# Redesigning a minibinder for sulfate starvation-induced protein 7

A tryptophan near the C-terminus of sulfate starvation-induced protein 7, from Pseudomonadota, offered a binder a broad aromatic surface among the leucines of a helix. This protein was the target of a 63-residue minibinder. All structures and binding effects described here were computed, and none was measured.

Target sequence: MISSLGKNAEREKVIAFSRAYAPFFLGVFGPKGAELKDAAALSGKTVGVTRGAVEDMVLSELAPKEAQIKRYEDNNTTLSAYLSGQVQYLATGNLVVAAISRQNAQKAPVPSFMLKDSPCFIGLKKNEPALKEKVDALIEQGVKDGTLNALSQQWLKAPLPAGFGA

Starting binder: QSEEERDARLARKIKAAFERSYRRMVERAERGELTYVNAIVENYTEGDVTITLPDESADDDDQ

The predicted pose of the binder on its target:
Amino acid sequence: MISSLGKNAEREKVIAFSRAYAPFFLGVFGPKGAELKDAAALSGKTVGVTRGAVEDMVLSELAPKEAQIKRYEDNNTTLSAYLSGQVQYLATGNLVVAAISRQNAQKAPVPSFMLKDSPCFIGLKKNEPALKEKVDALIEQGVKDGTLNALSQQWLKAPLPAGFGA
Amino acid sequence: QSEEERDARLARKIKAAFERSYRRMVERAERGELTYVNAIVENYTEGDVTITLPDESADDDDQ
Repeated sequence: MISSLGKNAEREKVIAFSRAYAPFFLGVFGPKGAELKDAAALSGKTVGVTRGAVEDMVLSELAPKEAQIKRYEDNNTTLSAYLSGQVQYLATGNLVVAAISRQNAQKAPVPSFMLKDSPCFIGLKKNEPALKEKVDALIEQGVKDGTLNALSQQWLKAPLPAGFGA
Repeated sequence: QSEEERDARLARKIKAAFERSYRRMVERAERGELTYVNAIVENYTEGDVTITLPDESADDDDQ
């Protein structure tokens, strides 16, 4: 029987995952044409992040001591700080940036580098290899025929990343 | 009942789930509800997209 992931607590540890079907990541974003290569390039820069978020923790581990990490109380305040120029860069999730892009494409930041890649998967029972194969094939078809790219452009205001799911 | 009919039903469910997942993630972010920790937990333990498929030993008409 195929069931939802929340059906039985004992089965949560034996879940198989499909291929990725949606891009989901934390990154450092900023002005087009000023993309940073990696965390070391944050030296001497200001970067805004939401206090206590996963991106705050990852950024704090990776950033050089000469980076100025400015912490704000929520995503909206962090975003406002970036849009007003209080910080040069923004550490956040691609979904937060997608929300900005939908409201104001002209001011939308672009990615510089990734902090953490955590794409979305479909959860399946491990004892269903034929089902997993069929689901993976449907995801692959959606990559090849442009279905997932169209969804990414519609909702995330960004193309599906090059080589996604490969 | 046939394998072709089950495959077609699966394909429709998966395609609908893609759109639902993309839409819901962005809508949650727009409301300020989505944090990355919550999204990661939902994706790995329950998923933002969980597809309940019919039992392969039973016809879906009984549901």

The binder's helix ran from salt bridges with target Lys134, past hydrophobic contacts with target Leu138, to that tryptophan, Trp155. Two strands and their adjoining loops followed. Each round changed the best design so far, called the reference, and was judged against it.

## Round 1: Ile40Val/Asn43Asp

Under Ile40Val/Asn43Asp, predicted affinity held steady, and the starting design remained the reference. Strand position 40 only grazed the target with either side chain. In the following loop, Asp43 gave up asparagine's contact with target Cys120 as the binder shifted, suggesting that this contact was dispensable.

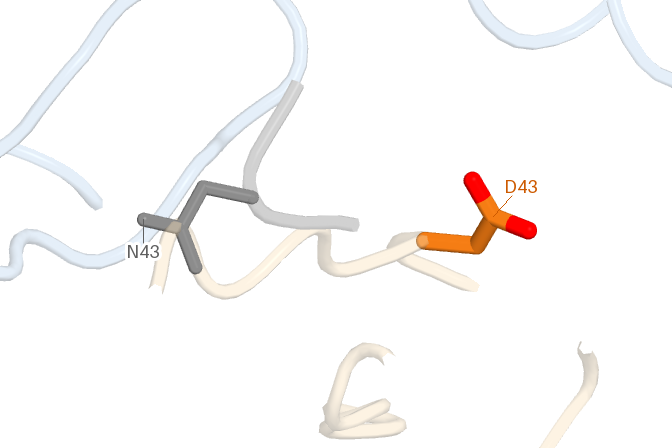
Asn43Asp, with the old binder overlaid on the new pose, shows the old side chain in gray and the new in orange, with no target residue (blue in other close-ups) near enough to draw. In every panel, a dashed line is a polar contact in that particular model; the text goes by what most predictions agree on, which may be fewer bonds.

## Round 2: Ile14Lys/Glu56Asp

For the binder carrying Ile14Lys/Glu56Asp, modelled association was strongly disfavored relative to the reference. Helix residue Ile14 had rested against target Val135 and Leu138. Lysine kept only Leu138, and the shifted helix lost its salt bridges to target Lys134. A charge on this hydrophobic patch was the likely problem, since position 56 made no lasting contact in either form.

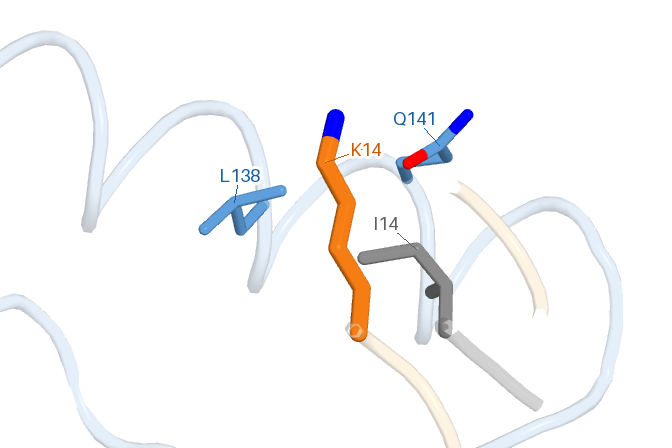
Ile14Lys is shown beside target Leu138 and Gln141, with the old binder overlaid on the new pose.

## Round 3: Tyr36Phe/Glu46Thr

The Tyr36Phe/Glu46Thr variant was expected to bind on par with the reference and was not kept. Without its hydroxyl, strand residue 36 still met target Leu26, Lys116 and Ser118, while trading Phe24 for Val54. Loop position 46 had no stable partner before or after.

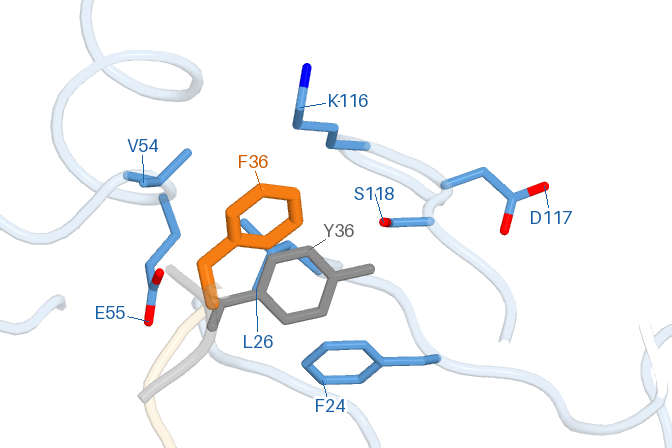
Tyr36Phe is shown among target residues including Phe24, Leu26, Val54, Lys116 and Ser118.

## Round 4: Ala29Ile/Val37Asn

Variant Ala29Ile/Val37Asn gave predicted parity, leaving the reference in place. The larger helix residue Ile29 met the same target Leu95 as alanine had, and strand position 37 stayed marginal. Binder Tyr36 gained hydrogen bonds to target Asn94 while binder Leu34 left Leu95, so gains and losses may have cancelled.

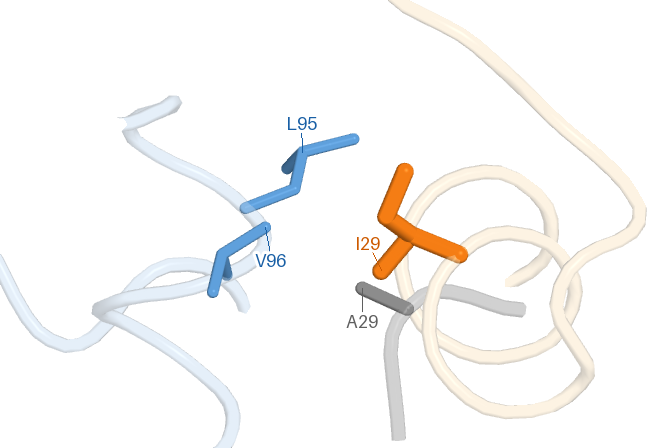
Ala29Ile is shown with target Leu95 and Val96.

## Round 5: Ala11Asp/Glu19Met/Tyr36Trp

Under Ala11Asp/Glu19Met/Tyr36Trp, predicted affinity fell sharply. The original residues had touched target Leu138, Leu151 and the surface around Phe24, respectively. The variant could not be placed reliably, so no new contacts explained the loss. Aspartate facing a leucine was a plausible liability, but its effect was not isolated.

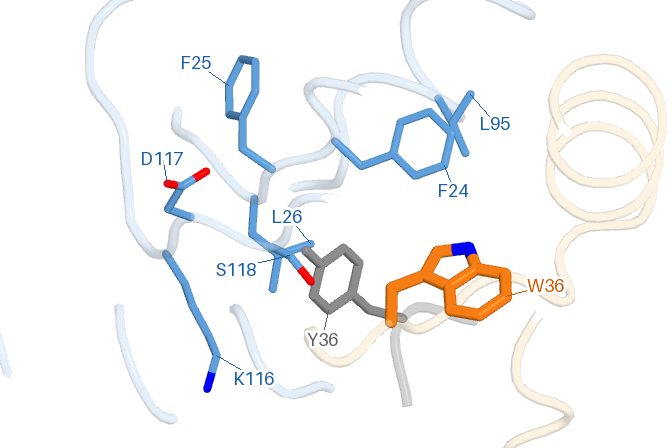
Tyr36Trp is shown with target residues including Phe24, Leu26, Leu95 and Lys116.

## Round 6: Ala11Leu/Asn43Ser/Tyr44Leu

With Ala11Leu/Asn43Ser/Tyr44Leu, computed association was much less favorable. Leu11 kept the helix contact with target Leu138. In the loop, Ser43 lost target Cys120, and residue 44 moved from target Phe17 and Phe121 to Leu124. Either lost aromatic packing or crowding at position 11 could have contributed.

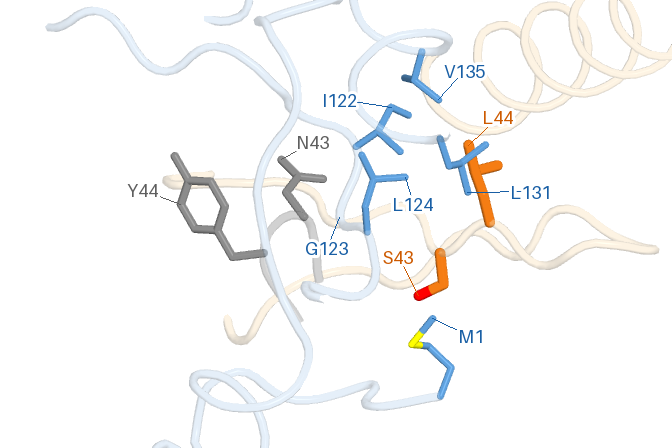
Tyr44Leu and Asn43Ser are shown near target Ile122, Gly123, Leu124 and Leu131, with the old binder overlaid on the new pose.

## Round 7: Arg23Gln/Ile51Thr

The Arg23Gln/Ile51Thr variant was predicted to bind about as well as the reference, which stayed. Gln23 lay against target Trp155 as arginine had, suggesting that this helix contact needed no charge. The smaller, polar Thr51 in the second strand lost target Ile122, perhaps offset by a new backbone hydrogen bond from binder Ile40 to target Phe121.

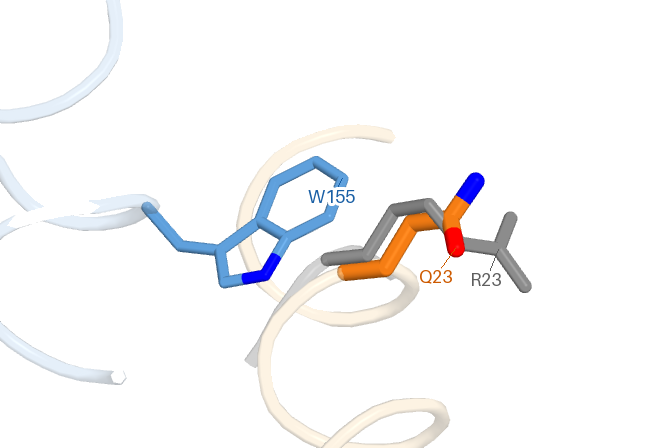
Arg23Gln is shown beside target Trp155.

## Round 8: Lys15Arg/Thr45Glu/Asp61Pro

Variant Lys15Arg/Thr45Glu/Asp61Pro brought a predicted affinity gain and became the reference. Helix residue Lys15 had only brushed target Thr147. Arginine, with its longer reach and branched charged tip, hydrogen-bonded to it and formed a salt bridge with target Asp145. Loop residues Glu45 and Pro61 made little or no contact. Arginine was the likeliest contributor, although the pose also shifted and binder Asn38 gained a hydrogen bond to the backbone of target Phe121.

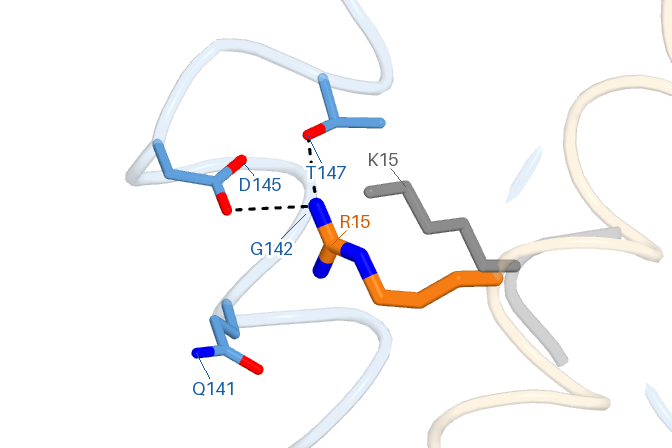
Lys15Arg is shown with target Gln141, Gly142, Asp145 and Thr147.

## Round 9: Arg23Tyr/Thr35Trp/Ile40Val

Under Arg23Tyr/Thr35Trp/Ile40Val, computed affinity was about level, and the changes were dropped. Tyr23 preserved the contact with target Trp155. On the first strand, Trp35 merely skimmed target Ser4 instead of Phe24, and Val40 eased away from target Gly123. The added rings apparently found little new surface to cover.

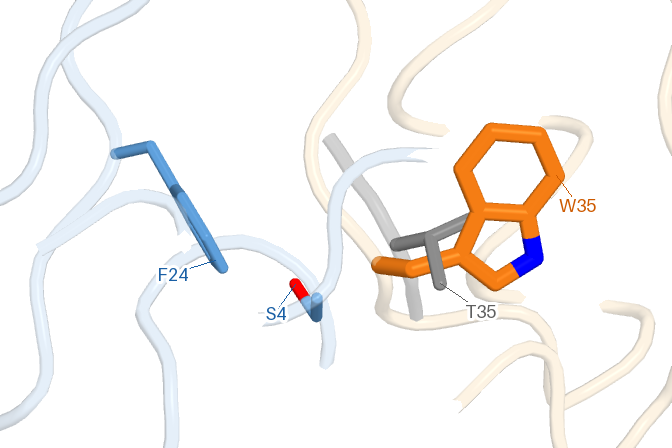
Thr35Trp is shown with target Ser4 and Phe24.

## Round 10: Val26Phe/Tyr36Arg

For the binder carrying Val26Phe/Tyr36Arg, modelled association was favored, making it the new reference. On the helix, Phe26 kept valine's contacts with target Arg102 and Trp155 and extended to Ala98 and Lys157. Arg36 retained tyrosine's partners and added packing and a backbone hydrogen bond at target Pro119. The ring plausibly filled spare room while arginine reached a backbone carbonyl, but neither could be credited alone.

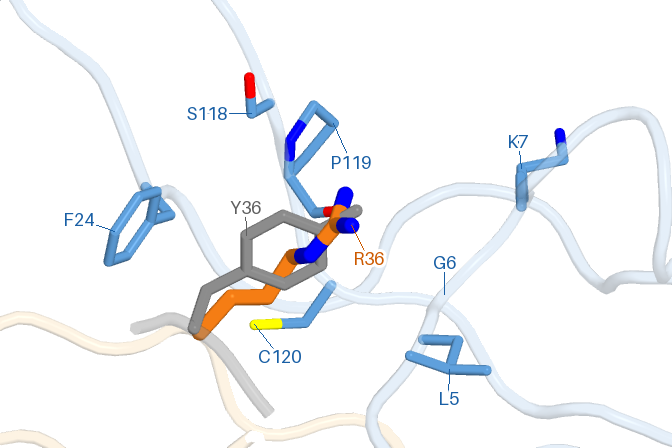
Tyr36Arg is shown among target residues including Phe24, Ser118, Pro119 and Cys120.

## Round 11: Arg23Tyr/Val37Tyr

The Arg23Tyr/Val37Tyr variant was expected to bind far more weakly. Position 23 still met target Trp155, and the backbone at 37 still bonded to target Tyr21, but binder Phe26 and Val41 lost target Lys157 and Ile122, respectively. Because Tyr23 had been tolerated in round 9, suspicion fell on bulk at 37, or on Tyr23 crowding the newly installed Phe26.

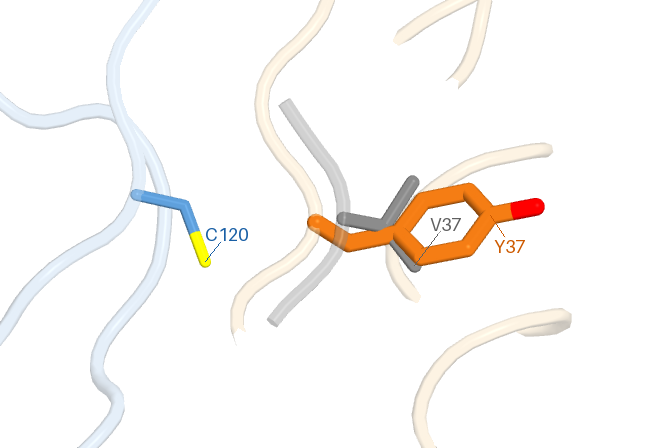
Val37Tyr is shown beside target Cys120.

## Round 12: Val41Trp/Asp60Ser

Variant Val41Trp/Asp60Ser produced a large predicted affinity loss. Strand residue 41 kept its backbone hydrogen bond with target Gly123 but exchanged target Ile122 for Leu131, and binder Tyr44 lost target Lys134. Position 60 stayed unengaged, so tryptophan was probably too large where the binder's strand paired with the target's.

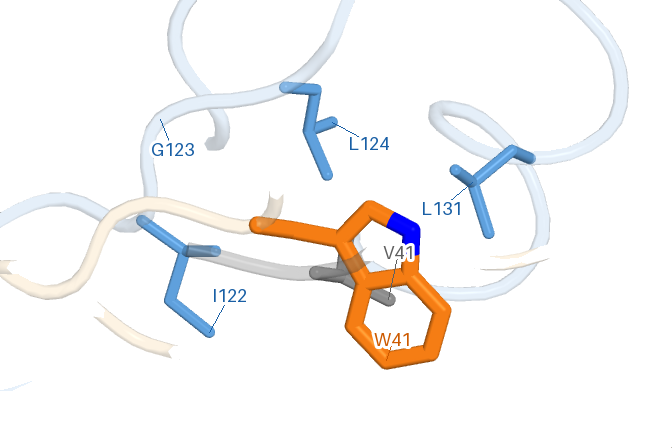
Val41Trp is shown with target Ile122, Gly123, Leu124 and Leu131.

## Round 13: Glu30Pro/Leu53Phe/Pro54Ile

Under Glu30Pro/Leu53Phe/Pro54Ile, predicted affinity went down. Pro30 removed the salt bridge to target Arg102 and may have distorted the helix end, where binder Phe26 lost target Ala98. On the second strand, Phe53 found no steady partner, while Ile54 gained a contact with target Ser3.

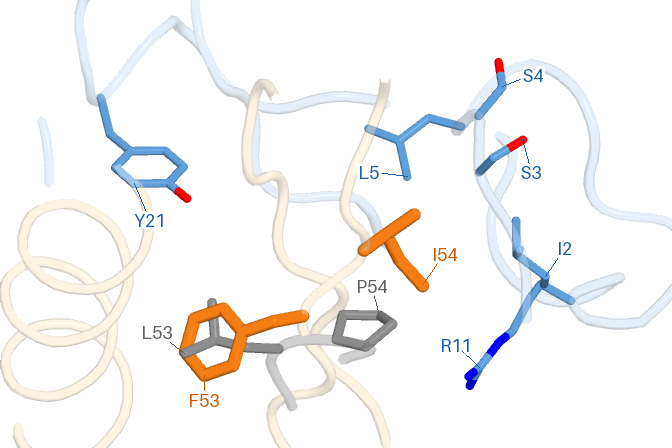
Pro54Ile and Leu53Phe are shown with target residues including Ser3, Leu5, Arg11 and Tyr21.

## Round 14: Asp7Leu/Ile14Pro/Leu34Phe

With Asp7Leu/Ile14Pro/Leu34Phe, computed association was heavily disfavored. Leu7 lost the salt bridge to target Lys134, Pro14 lost target Ile122 and Val135, and loop residue 34 moved from target Leu95 and Val96 to Phe24. Proline lacks the amide hydrogen that a helix relies on, which might explain why neighboring binder Leu10 also lost its packing.

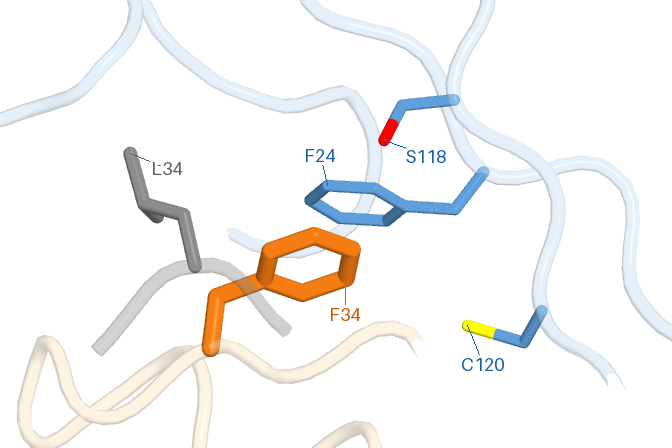
Leu34Phe is shown with target Phe24, Ser118 and Cys120, with the old binder overlaid on the new pose.

## Round 15: Glu19Trp/Arg23Phe

The Glu19Trp/Arg23Phe variant was predicted to bind much more weakly. Trp19 kept target Leu151 and joined Phe23 against target Trp155, but the pose shifted and binder Phe26 lost target Lys157. The contacts did not clearly explain so large a drop, though rings on successive helical turns may have crowded each other.

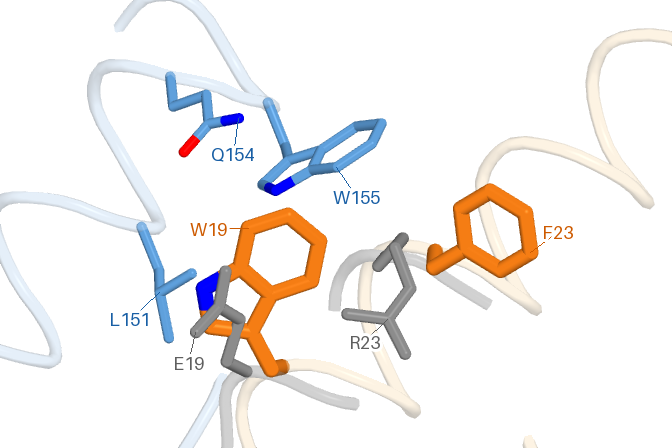
Glu19Trp and Arg23Phe are shown with target Leu151, Gln154 and Trp155.

## Round 16: Pro54Ile/Asp59Asn

Variant Pro54Ile/Asp59Asn yielded a predicted affinity gain and became the reference. Neither original residue had held a steady contact. Ile54, better suited to a strand than proline, now lay against target Leu5, while the uncharged loop residue Asn59 brushed target Ala53 and Val54. Binder Met25 and Leu34 also reached target Phe24, and the backbone of binder Gly32 bonded to target Asn75. Ile54 had appeared in round 13 too, so its companions evidently mattered.

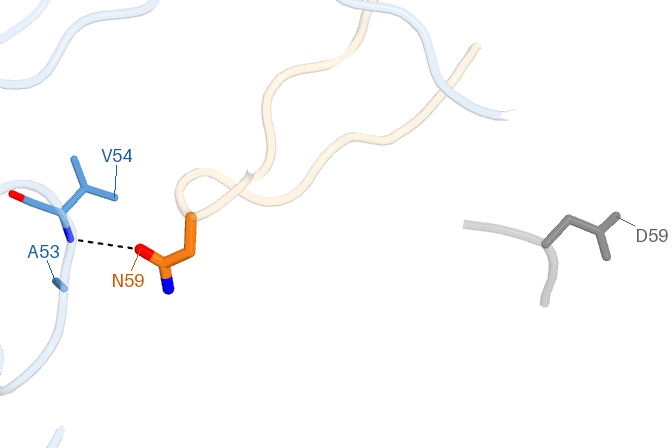
Asp59Asn is shown near target Ala53 and Val54, with the old binder overlaid on the new pose.

## Round 17: Glu30Asn/Arg36Tyr/Glu56Asp

Under Glu30Asn/Arg36Tyr/Glu56Asp, modelled affinity declined. Neutral Asn30 lost the salt bridge to target Arg102. Glu56 had by now engaged target Arg11 and the Gly6 backbone, whereas the shorter aspartate touched only target Ser4. Tyr36 hydrogen-bonded to target Ser118 but lost Cys120. The broken charge pairs offered a reasonable explanation.

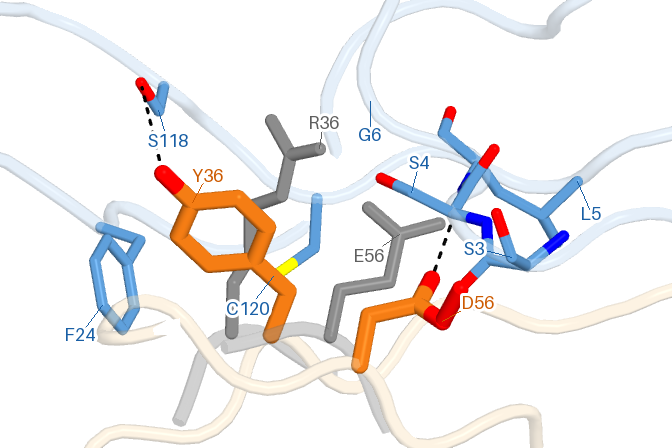
Arg36Tyr and Glu56Asp are shown with target residues including Ser4, Gly6, Phe24, Ser118 and Cys120.

## Round 18: Thr35Val/Ala58Ser

For the binder carrying Thr35Val/Ala58Ser, predicted association was on par with the reference, which was retained. Val35 grazed target Phe24 just as the similarly shaped threonine had. Loop residue Ser58 lost alanine's packing against that ring, while binder Arg36 gained a hydrogen bond to the backbone of target Ser118.

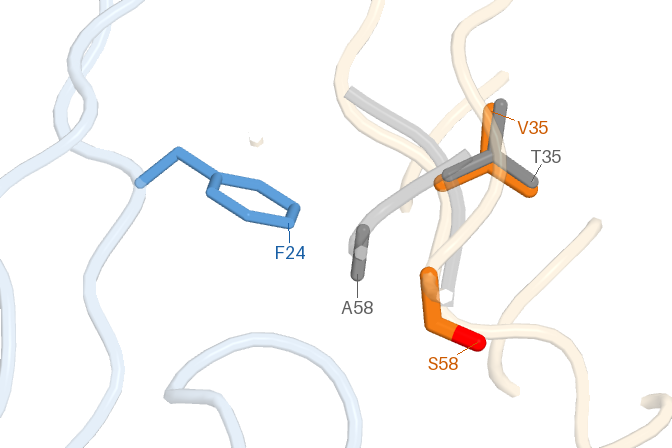
Ala58Ser and Thr35Val are shown beside target Phe24.

## Round 19: Ser21Lys/Phe26Val/Gln63Leu

The Ser21Lys/Phe26Val/Gln63Leu variant was expected to show far weaker binding. On the helix, Lys21 still touched target Tyr21 but lost serine's hydrogen bond, and Val26 no longer reached target Ala98, Ala99 or Lys157. Terminal Leu63 lost a backbone hydrogen bond to target Lys116. Each change removed an interaction, so the cost may have been shared.

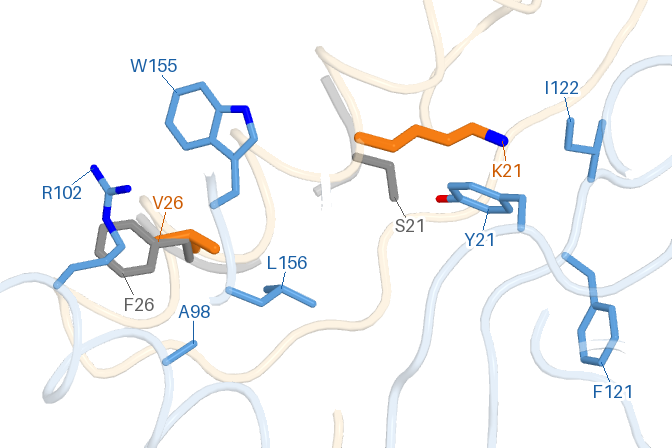
Phe26Val and Ser21Lys are shown with target residues including Tyr21, Ala98, Arg102 and Trp155.

## The final design

The best design came from round 16 and carried Lys15Arg/Val26Phe/Tyr36Arg/Thr45Glu/Pro54Ile/Asp59Asn/Asp61Pro. It was predicted to bind far better than the starting binder, with a confidently modelled interface.

Final binder: QSEEERDARLARKIRAAFERSYRRMFERAERGELTRVNAIVENYEEGDVTITLIDESANDPDQ

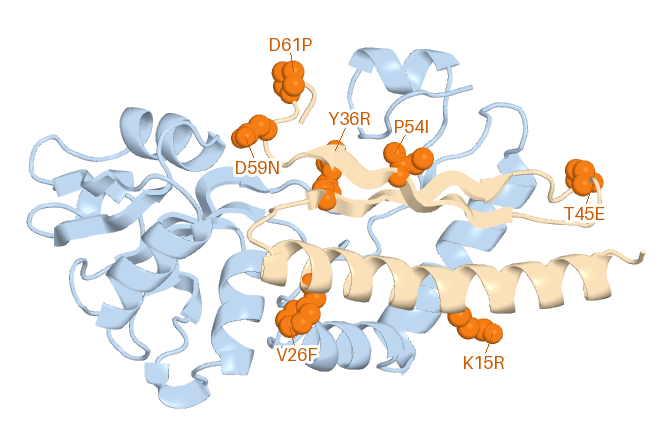
The final complex is shown with the target in pale blue, the binder in pale orange and the side chains that differ from the start as orange spheres.

## What this target wants from a binder

The predictions favored a helix with a hydrophobic face: binder Leu10, Ala11 and Ile14 around target Leu138, Phe18 and Tyr22 against target Tyr21, and Phe26 by target Arg102 and Trp155. Polar residues completed it, with acids at binder positions 3, 7 and 30 pairing with target Lys134 and Arg102, arginine at 15 reaching target Gln141, and a small hydrogen-bonding serine at 21. Positions 3, 10, 18 and 22 were never varied, so their roles rested on contacts alone.

Beyond the helix, the models favored backbone pairing with target Phe121 and Gly123, compact valines at binder positions 37 and 41, arginine at 36, isoleucine at 54 and a glutamate at 56 long enough to reach target Arg11.

Because changes always came in groups, the warnings remained inferences. The predictions argued against charge or proline at binder position 14, aspartate or leucine at 11, removing the salt bridges, large rings at 37 or 41, and aromatic residues at both 19 and 23.